Mutating a minibinder against a MaoC family dehydratase

The target is a MaoC family dehydratase from Cellvibrionales: MNEVAFDDLQILRSYVSEEFGDWSNEYEITQEMIDSFADLTTDKQWIHIDKERAKDGPFGTTIAHGFLVLSMMPAVRPPANFVVVGHKAVANFGSKGMRFLDPLPADSRIYARNRLQDVEQHRRGTLLTQEVAIHRVGSEKPTLLYQLQLLYLA

Starting binder: SEIEELREEAEELREQYAEAAEEMEEVMEKLQEKIEEDGSEEAEEELQALQEAYAYIENGIEELEYIEDEELKAYIPSKKKMLKNFRRYVKRLQ

Here is the predicted structure of the unmutated complex.
């Protein structure tokens, strides 16, 4: 695994790519998880939790909340092709944006892949933007895209 | 060629998605009128579900417009299945 100093912008930028890397492990998003997320968030819309009504609904089955799928990003970690070193800490800075693109039926498996989209010099360190694509296993199109910003603090 | 046939099929599918979107808009208007008239909780629940489905129909129209040749063969069957479910649901509400 190549180590890259957080402040070596030239080398970091050499990893910027229009192509996504390798797939992560798979992870199943079960109806039980969806039900728990509904209780936690109070989003109990029938399309997520009412199996019988959902059979005749717009999706033919219950579907996961979009934000549940996003929240499971830590469970589907693509392999890294470099490791950032020399920084004091990494902050979850925010996002340049995201889109929900496709519904995810309950009890589907997901996986993810990412690409380094941008490297910016920041007053407090270096800001990396990674585009994360989460897919239903076997689907060529993602169910969501998220532009994750990580600030590597000097 | 196979690509030409798939492109023609994708264009037909995009037109069907646009038709489904118009049908959904009509039903959403009727549900909104019912909510205003008598505050129907059932109409509110159906409107919320239909609005989420509508967003995915609009995404499908965009995807079918910009999809690349090498993705067509795998993509079209899944989008046909999604459209079938949406149209069945809309008809039930009409």
């Amino acid at each position: 695994m190549n180590e890259v100093a957080f402040d070596d912008l030239q080398i970091l930028r050499s990893y910027v790519s229009e192509e996504f890397g390798d797939w992560s492990n798979e992870y199943e998003i079960t109806q039980e998880m969806i039900d728990s997320f509904a209780d936690l968030t109070t989003d109990k819309q029938w399309i997520h939790i009412d199996k019988e009504r959902a059979k005749d609904g717009p999706f033919g089955t219950t579907i996961a909340h979009g934000f549940l799928v996003l929240s499971m990003m830590p469970a589907v970690r693509p392999p890294a092709n470099f490791v950032v070193v020399g920084h004091k800490a990494v902050a979850n800075f925010g996002s340049k944006g995201m889109r929900f693109l496709d519904p995810l039926p309950a009890d589907s498996r997901i996986y993810a892949r990412n690409r380094l989209q941008d490297v910016e010099q920041h007053r407090r360190g270096t800001l990396l933007t990674q585009e994360v694509a989460i897919h239903r296993v076997g689907s060529e199109k993602p169910t969501l895209l998220y532009q994750l910003q990580l600030l590597y603090l000097a | 060629s196979e690509i030409e046939e798939l492109r023609e099929e994708a264009e037909e599918l995009r037109e069907q998605y646009a038709e489904a979107a118009e049908e959904m808009e009509e039903v959403m208007e009727k549900l909104q009128e019912k909510i205003e008239e008598d505050g129907s909780e059932e109409a509110e629940e159906e409107l919320q579900a239909l609005q989420e489905a509508y967003a995915y129909i609009e995404n499908g129209i965009e995807e079918l417009e910009y999809i690349e040749d090498e993705e067509l063969k795998a993509y079209i069957p899944s989008k046909k299945k999604m459209l079938k479910n949406f149209r069945r649901y809309v008809k039930r509400l009409q």

All structures and effects on binding described here were computed, not measured in an experiment.

1. Against the starting design, which served as the first parent, the N85H variant tied on predicted affinity. N85, in the binder's third helix, lay against target F59, and histidine reached G60 as well. Meanwhile, binder R88 lost its hydrogen bond to the target's K55 backbone. The larger side chain fitted without a net benefit, and the parent stayed.

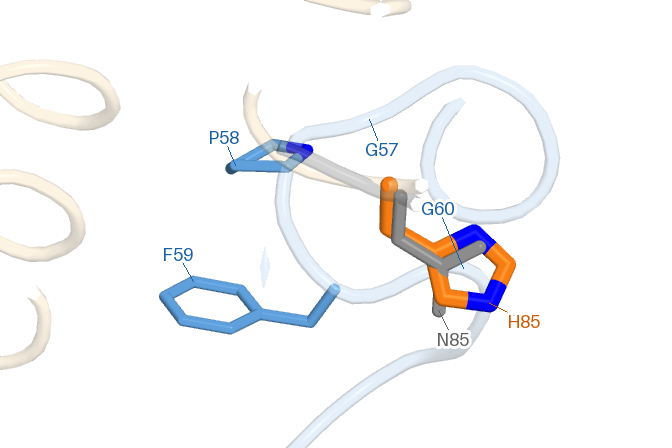
N85H near target G57, P58, F59 and G60, with the old side chain gray, the new one orange and target residues blue. Throughout, dashed lines are the polar contacts of just the one model drawn; only those that persist from model to model count as bonds in the text.

2. When Y56D was introduced into the parent, predicted binding declined sharply. From helix 2, the tyrosine had spread across target F59, L101, D102 and P103, whereas aspartate reached only P103. Binder E45 also lost its backbone hydrogen bond to target W46, and binder N85 lost touch with target F59. Trading a broad ring for a short, charged group probably uncovered a largely hydrophobic patch and put like charges near each other at D102. The mutation was dropped.

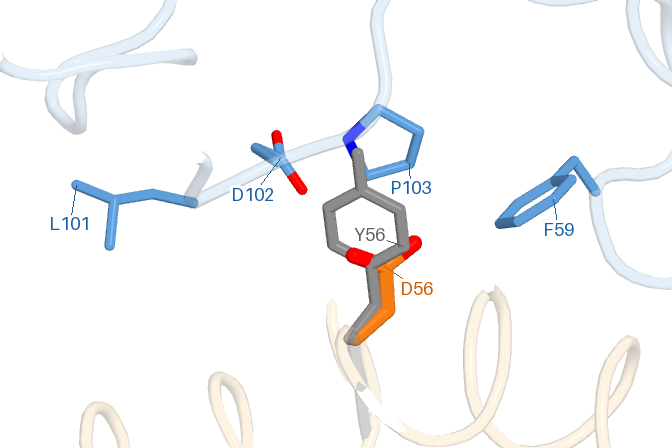
Y56D with target F59, L101, D102 and P103.

3. With F86M in place, modelled binding stayed level. Methionine covered the same target residues from helix 3 as phenylalanine had, P58 and F59, suggesting that a flexible hydrophobic chain could do the ring's job. Elsewhere, binder E63 came near the like-charged target D102, and binder R88 lost its bond to the target's K55 backbone. The parent was retained.

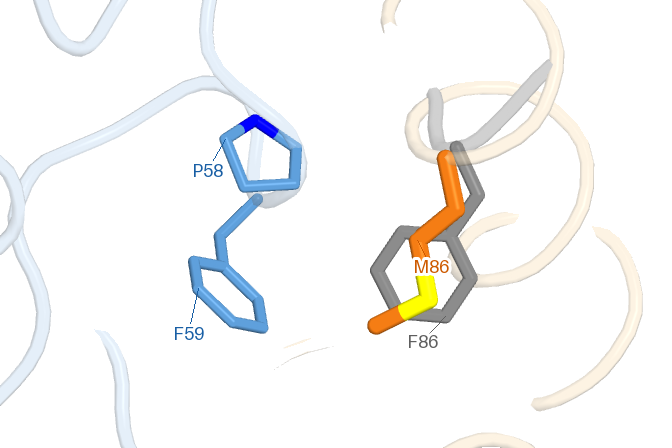
F86M with target P58 and F59.

4. Following E45R, the complex showed impaired binding in the prediction. The helix 2 glutamate had made a salt bridge with target R53 and a backbone hydrogen bond to target W46. Arginine lost both and bonded through its backbone to target Q45 instead. Binder A49 lost its own bond to that glutamine, and binder E52 left target I47. Although binder E42 picked up a salt bridge with R53, the charge reversal seemed to unsettle this stretch, and it was not kept.

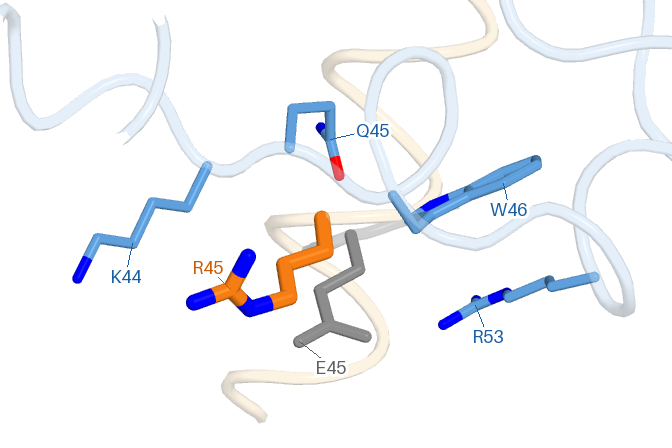
E45R with target K44, Q45, W46 and R53.

5. Against the parent, the A55H variant won on predicted affinity. The helix 2 alanine had made no lasting contact with the target, but histidine was long enough to hydrogen-bond to the backbone of target F100, a strand residue. The gain plausibly came from giving an idle position a polar partner while leaving the other contacts intact. This variant became the parent.

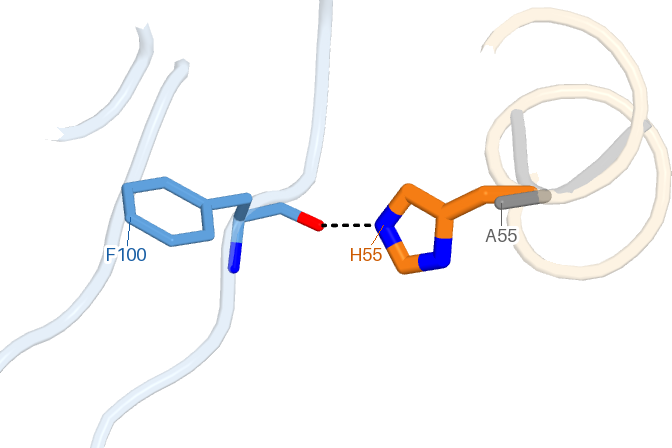
A55H with target F100.

6. When N59V+M82Q+F86M was introduced into the new parent, predicted binding improved. In helix 2, N59 had hydrogen-bonded to target R99 and the L101 backbone while resting against L101, and valine kept only the nonpolar contact. In helix 3, position 82 exchanged methionine's packing against target P103 for a glutamine hydrogen bond to target D102. M86 again covered target P58 and F59. Since F86M alone had been neutral earlier, the other two mutations were the likelier contributors, though neither was isolated. All three were carried forward in the next parent.

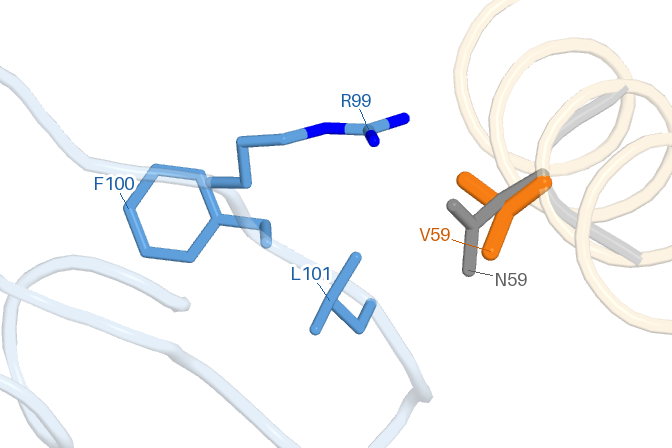
N59V with target R99, F100 and L101.

7. With L72I+N85H+Y89F in place, computed binding stayed level. All three sat in helix 3, where neither residue at 72 held a steady contact with the target. H85 settled against target F59 and G60, which asparagine had only grazed in this parent. F89 preserved tyrosine's contacts with target W46, G57 and P58, suggesting that the ring mattered more than the hydroxyl. None was adopted.

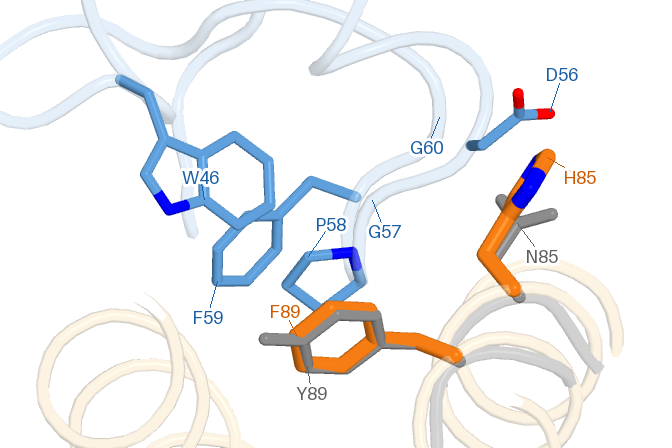
Y89F and N85H with target W46 and the D56 to G60 stretch.

8. Following E46W+M86R+Y89N, the complex showed severely impaired binding in the model. At binder position 46, in helix 2, tryptophan gave up the salt bridge with target R53 and lay against target W46 and P58. R86 kept the contacts with target P58 and F59 and added a hydrogen bond to the P58 backbone, while binder A53 gained contact with F59. N89 still touched target G57 and P58 but no longer reached W46. The lost salt bridge, the missing ring at 89 and a charge on a hydrophobic surface could each have outweighed the new contacts. The set was discarded.

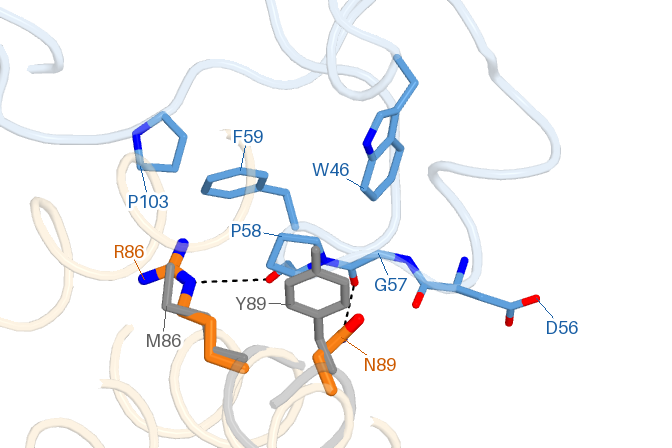
Y89N and M86R with target W46, D56, G57, P58, F59 and P103.

9. Against the parent, the A49E+Y75F+Y89R variant lost heavily on predicted affinity. A49, in helix 2, had sat against target W46 with its backbone bonded to target Q45. Glutamate extended to target I47 and P58 but lost that bond. In helix 3, F75 only brushed target K141, where tyrosine had packed, and R89 left target W46 and brought a positive charge near target R53. The binder also lost E45's backbone bond to W46 and the salt bridges from E46 to R53 and from K79 to target D102. Crowding at 49 and repulsion at 89 were both plausible causes, and the parent stayed.

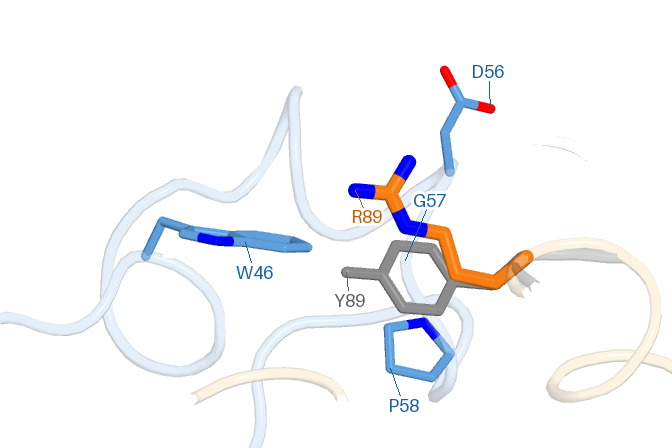
Y89R with target W46, D56, G57 and P58.

10. When R92K was introduced into the parent, predicted binding held steady. Near the end of helix 3, arginine had both rested against target D56 and hydrogen-bonded to its backbone. Lysine kept only the bond, so the extra packing apparently added little. Arginine was retained.

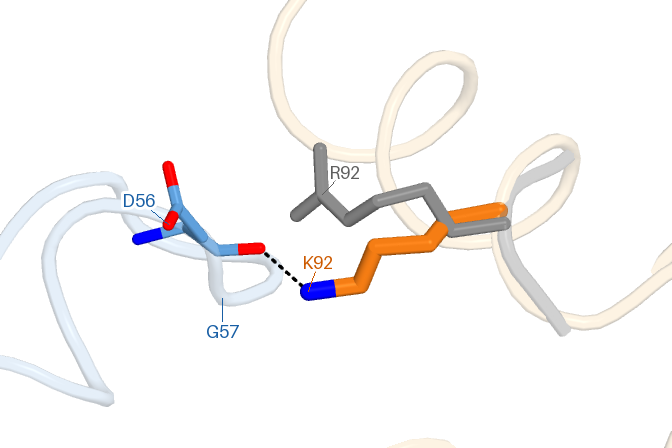
R92K with target D56 and G57.

11. With N85H in place, now on its own in the current parent, modelled binding stayed level. Histidine again lay against target F59 and G60, replacing asparagine's glancing contact with the G57 to G60 loop. As in variant 1, covering more of this loop from position 85 brought no predicted advantage, and the mutation was left out.

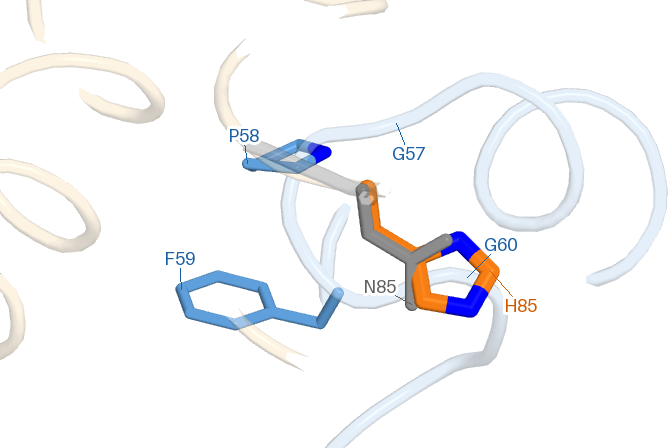
N85H with target G57, P58, F59 and G60.

12. Following A49E+E52W+I67V, the complex showed greatly impaired binding in the prediction. E49 pressed against target Q45, W46 and I47 but lacked alanine's backbone bond to Q45. One helical turn along, W52 kept glutamate's contact with target I47 and exchanged F59 for F100. Loop position 67 had no steady target contact either way. Binder E45 now touched target W46 without hydrogen-bonding to it, and binder K79 lost its salt bridge with target D102. Two larger side chains may have displaced helix 2, although their effects could not be separated. The parent was kept.

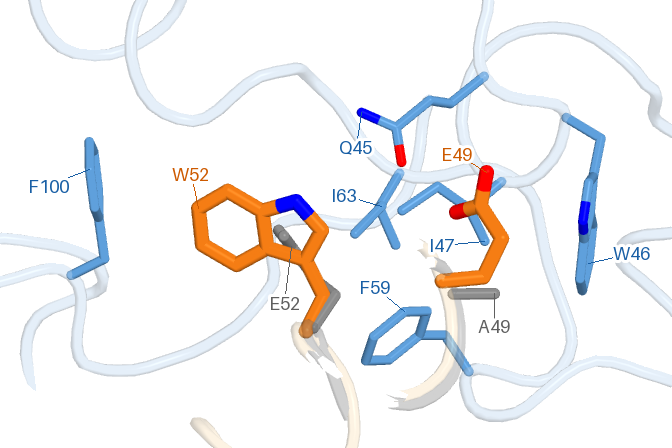
A49E and E52W with target Q45, W46, I47, F59, I63 and F100.

13. Against the parent, the K81V variant tied on computed affinity. Neither lysine nor valine at this helix 3 position engaged the target, which probably explains why removing the charge made little difference. It was not carried forward.

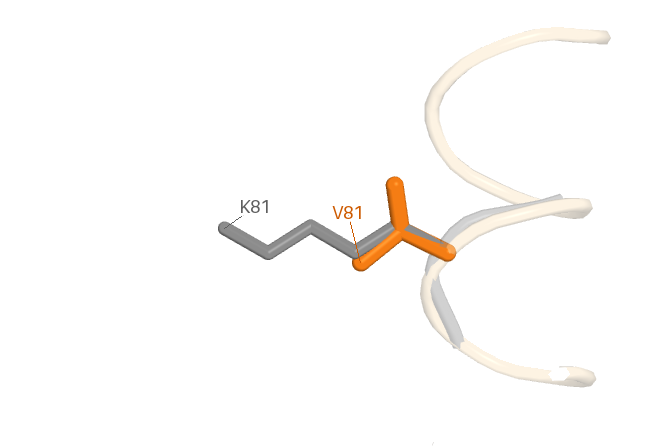
K81V, with no target residue close enough to be drawn.

14. When S78Q was introduced into the parent, predicted binding held steady. The helix 3 serine had no persistent target contact, and the longer glutamine just skimmed target S139. Binder A53 also gained contact with target F59. These additions were apparently too minor to matter, and serine stayed.

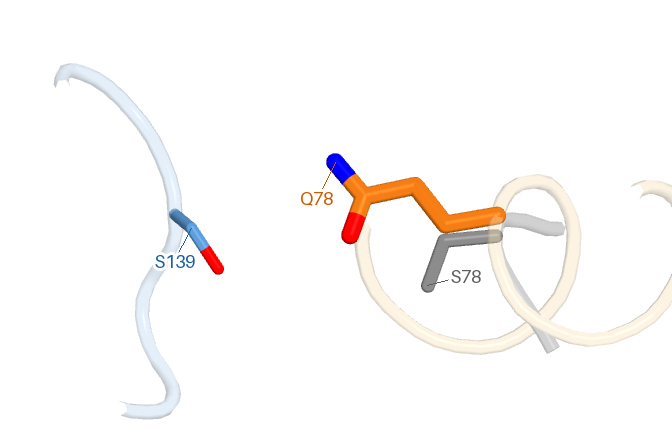
S78Q with target S139.

15. With A49M+E63Y+K79R in place, modelled binding fell steeply. M49 touched target Q45, W46, I47 and P58 but lost the backbone bond to Q45. In helix 2, Y63 lay against target K141, whereas glutamate had only grazed target L101. R79 kept the salt bridge to target D102 but approached the like-charged K141. Binder E71 gained contact with target E140, binder E52 left target I47, and binder E45 lost its bonds to both W46 and R53 on the target. An uncharged residue at 49 thus accompanied the same backbone bond losses as glutamate had, hinting that size was the problem, though 49 was never mutated alone. The set was dropped.

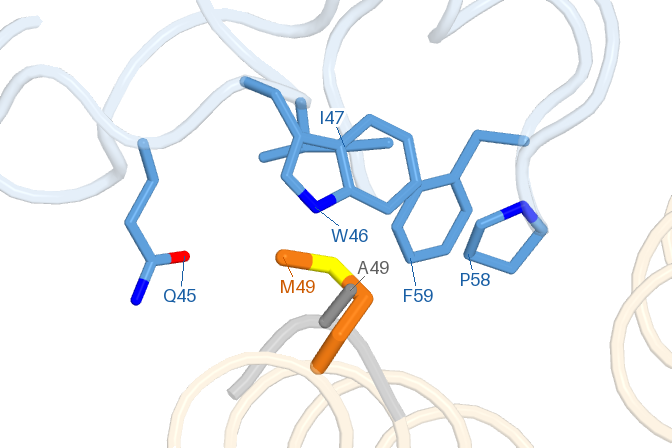
A49M with target Q45, W46, I47, P58 and F59.

The best design overall was variant 6, carrying A55H+N59V+M82Q+F86M. Its predicted binding was far better than that of the starting design, and its interface was modelled with confidence.

Final binder: SEIEELREEAEELREQYAEAAEEMEEVMEKLQEKIEEDGSEEAEEELQALQEAYHYIEVGIEELEYIEDEELKAYIPSKKKQLKNMRRYVKRLQ

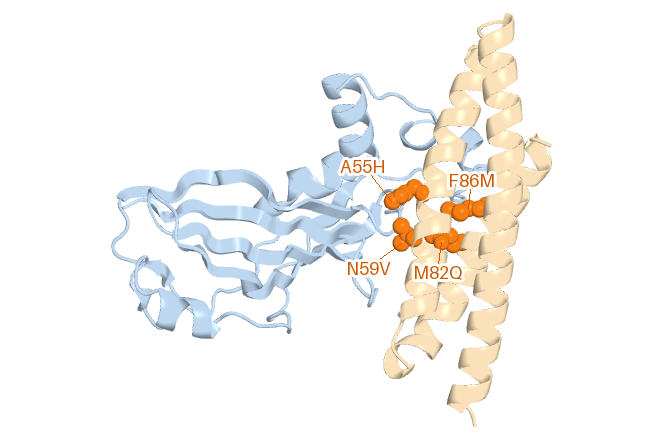
The final complex, with the target pale blue, the binder pale orange and side chains that differ from the start shown as orange spheres.

On this target, the predictions favored hydrophobic cover from helices 2 and 3, supported by well-placed polar contacts. Binder Y56 had the clearest support, with its broad ring spanning target F59 and L101 to P103. Position 86 accepted phenylalanine or methionine over target P58 and F59, and position 89 appeared to need an aromatic ring against target W46, G57 and P58. Histidine at 55 helped, apparently by reaching the target's F100 backbone. Valine at 59 against target L101 and glutamine at 82 bonded to target D102 were favored as part of a set.

Around that core, the predictions favored acidic residues at binder 45 and 46 facing target R53, and a small residue at 49, where alanine left the backbone bonds to target Q45 and W46 intact. The best design also kept salt bridges from binder E62, E71 and K79 to target R99, K141 and D102, respectively. The mutations tried at 78, 81, 85 and 92 made little predicted difference. The changes to avoid were aspartate at 56 and arginine at 45 and, on the weaker evidence of combined mutations, larger side chains at 49 and loss of the ring at 89. Extra contacts did not rescue variants that broke the backbone hydrogen bonds to the target's Q45 and W46.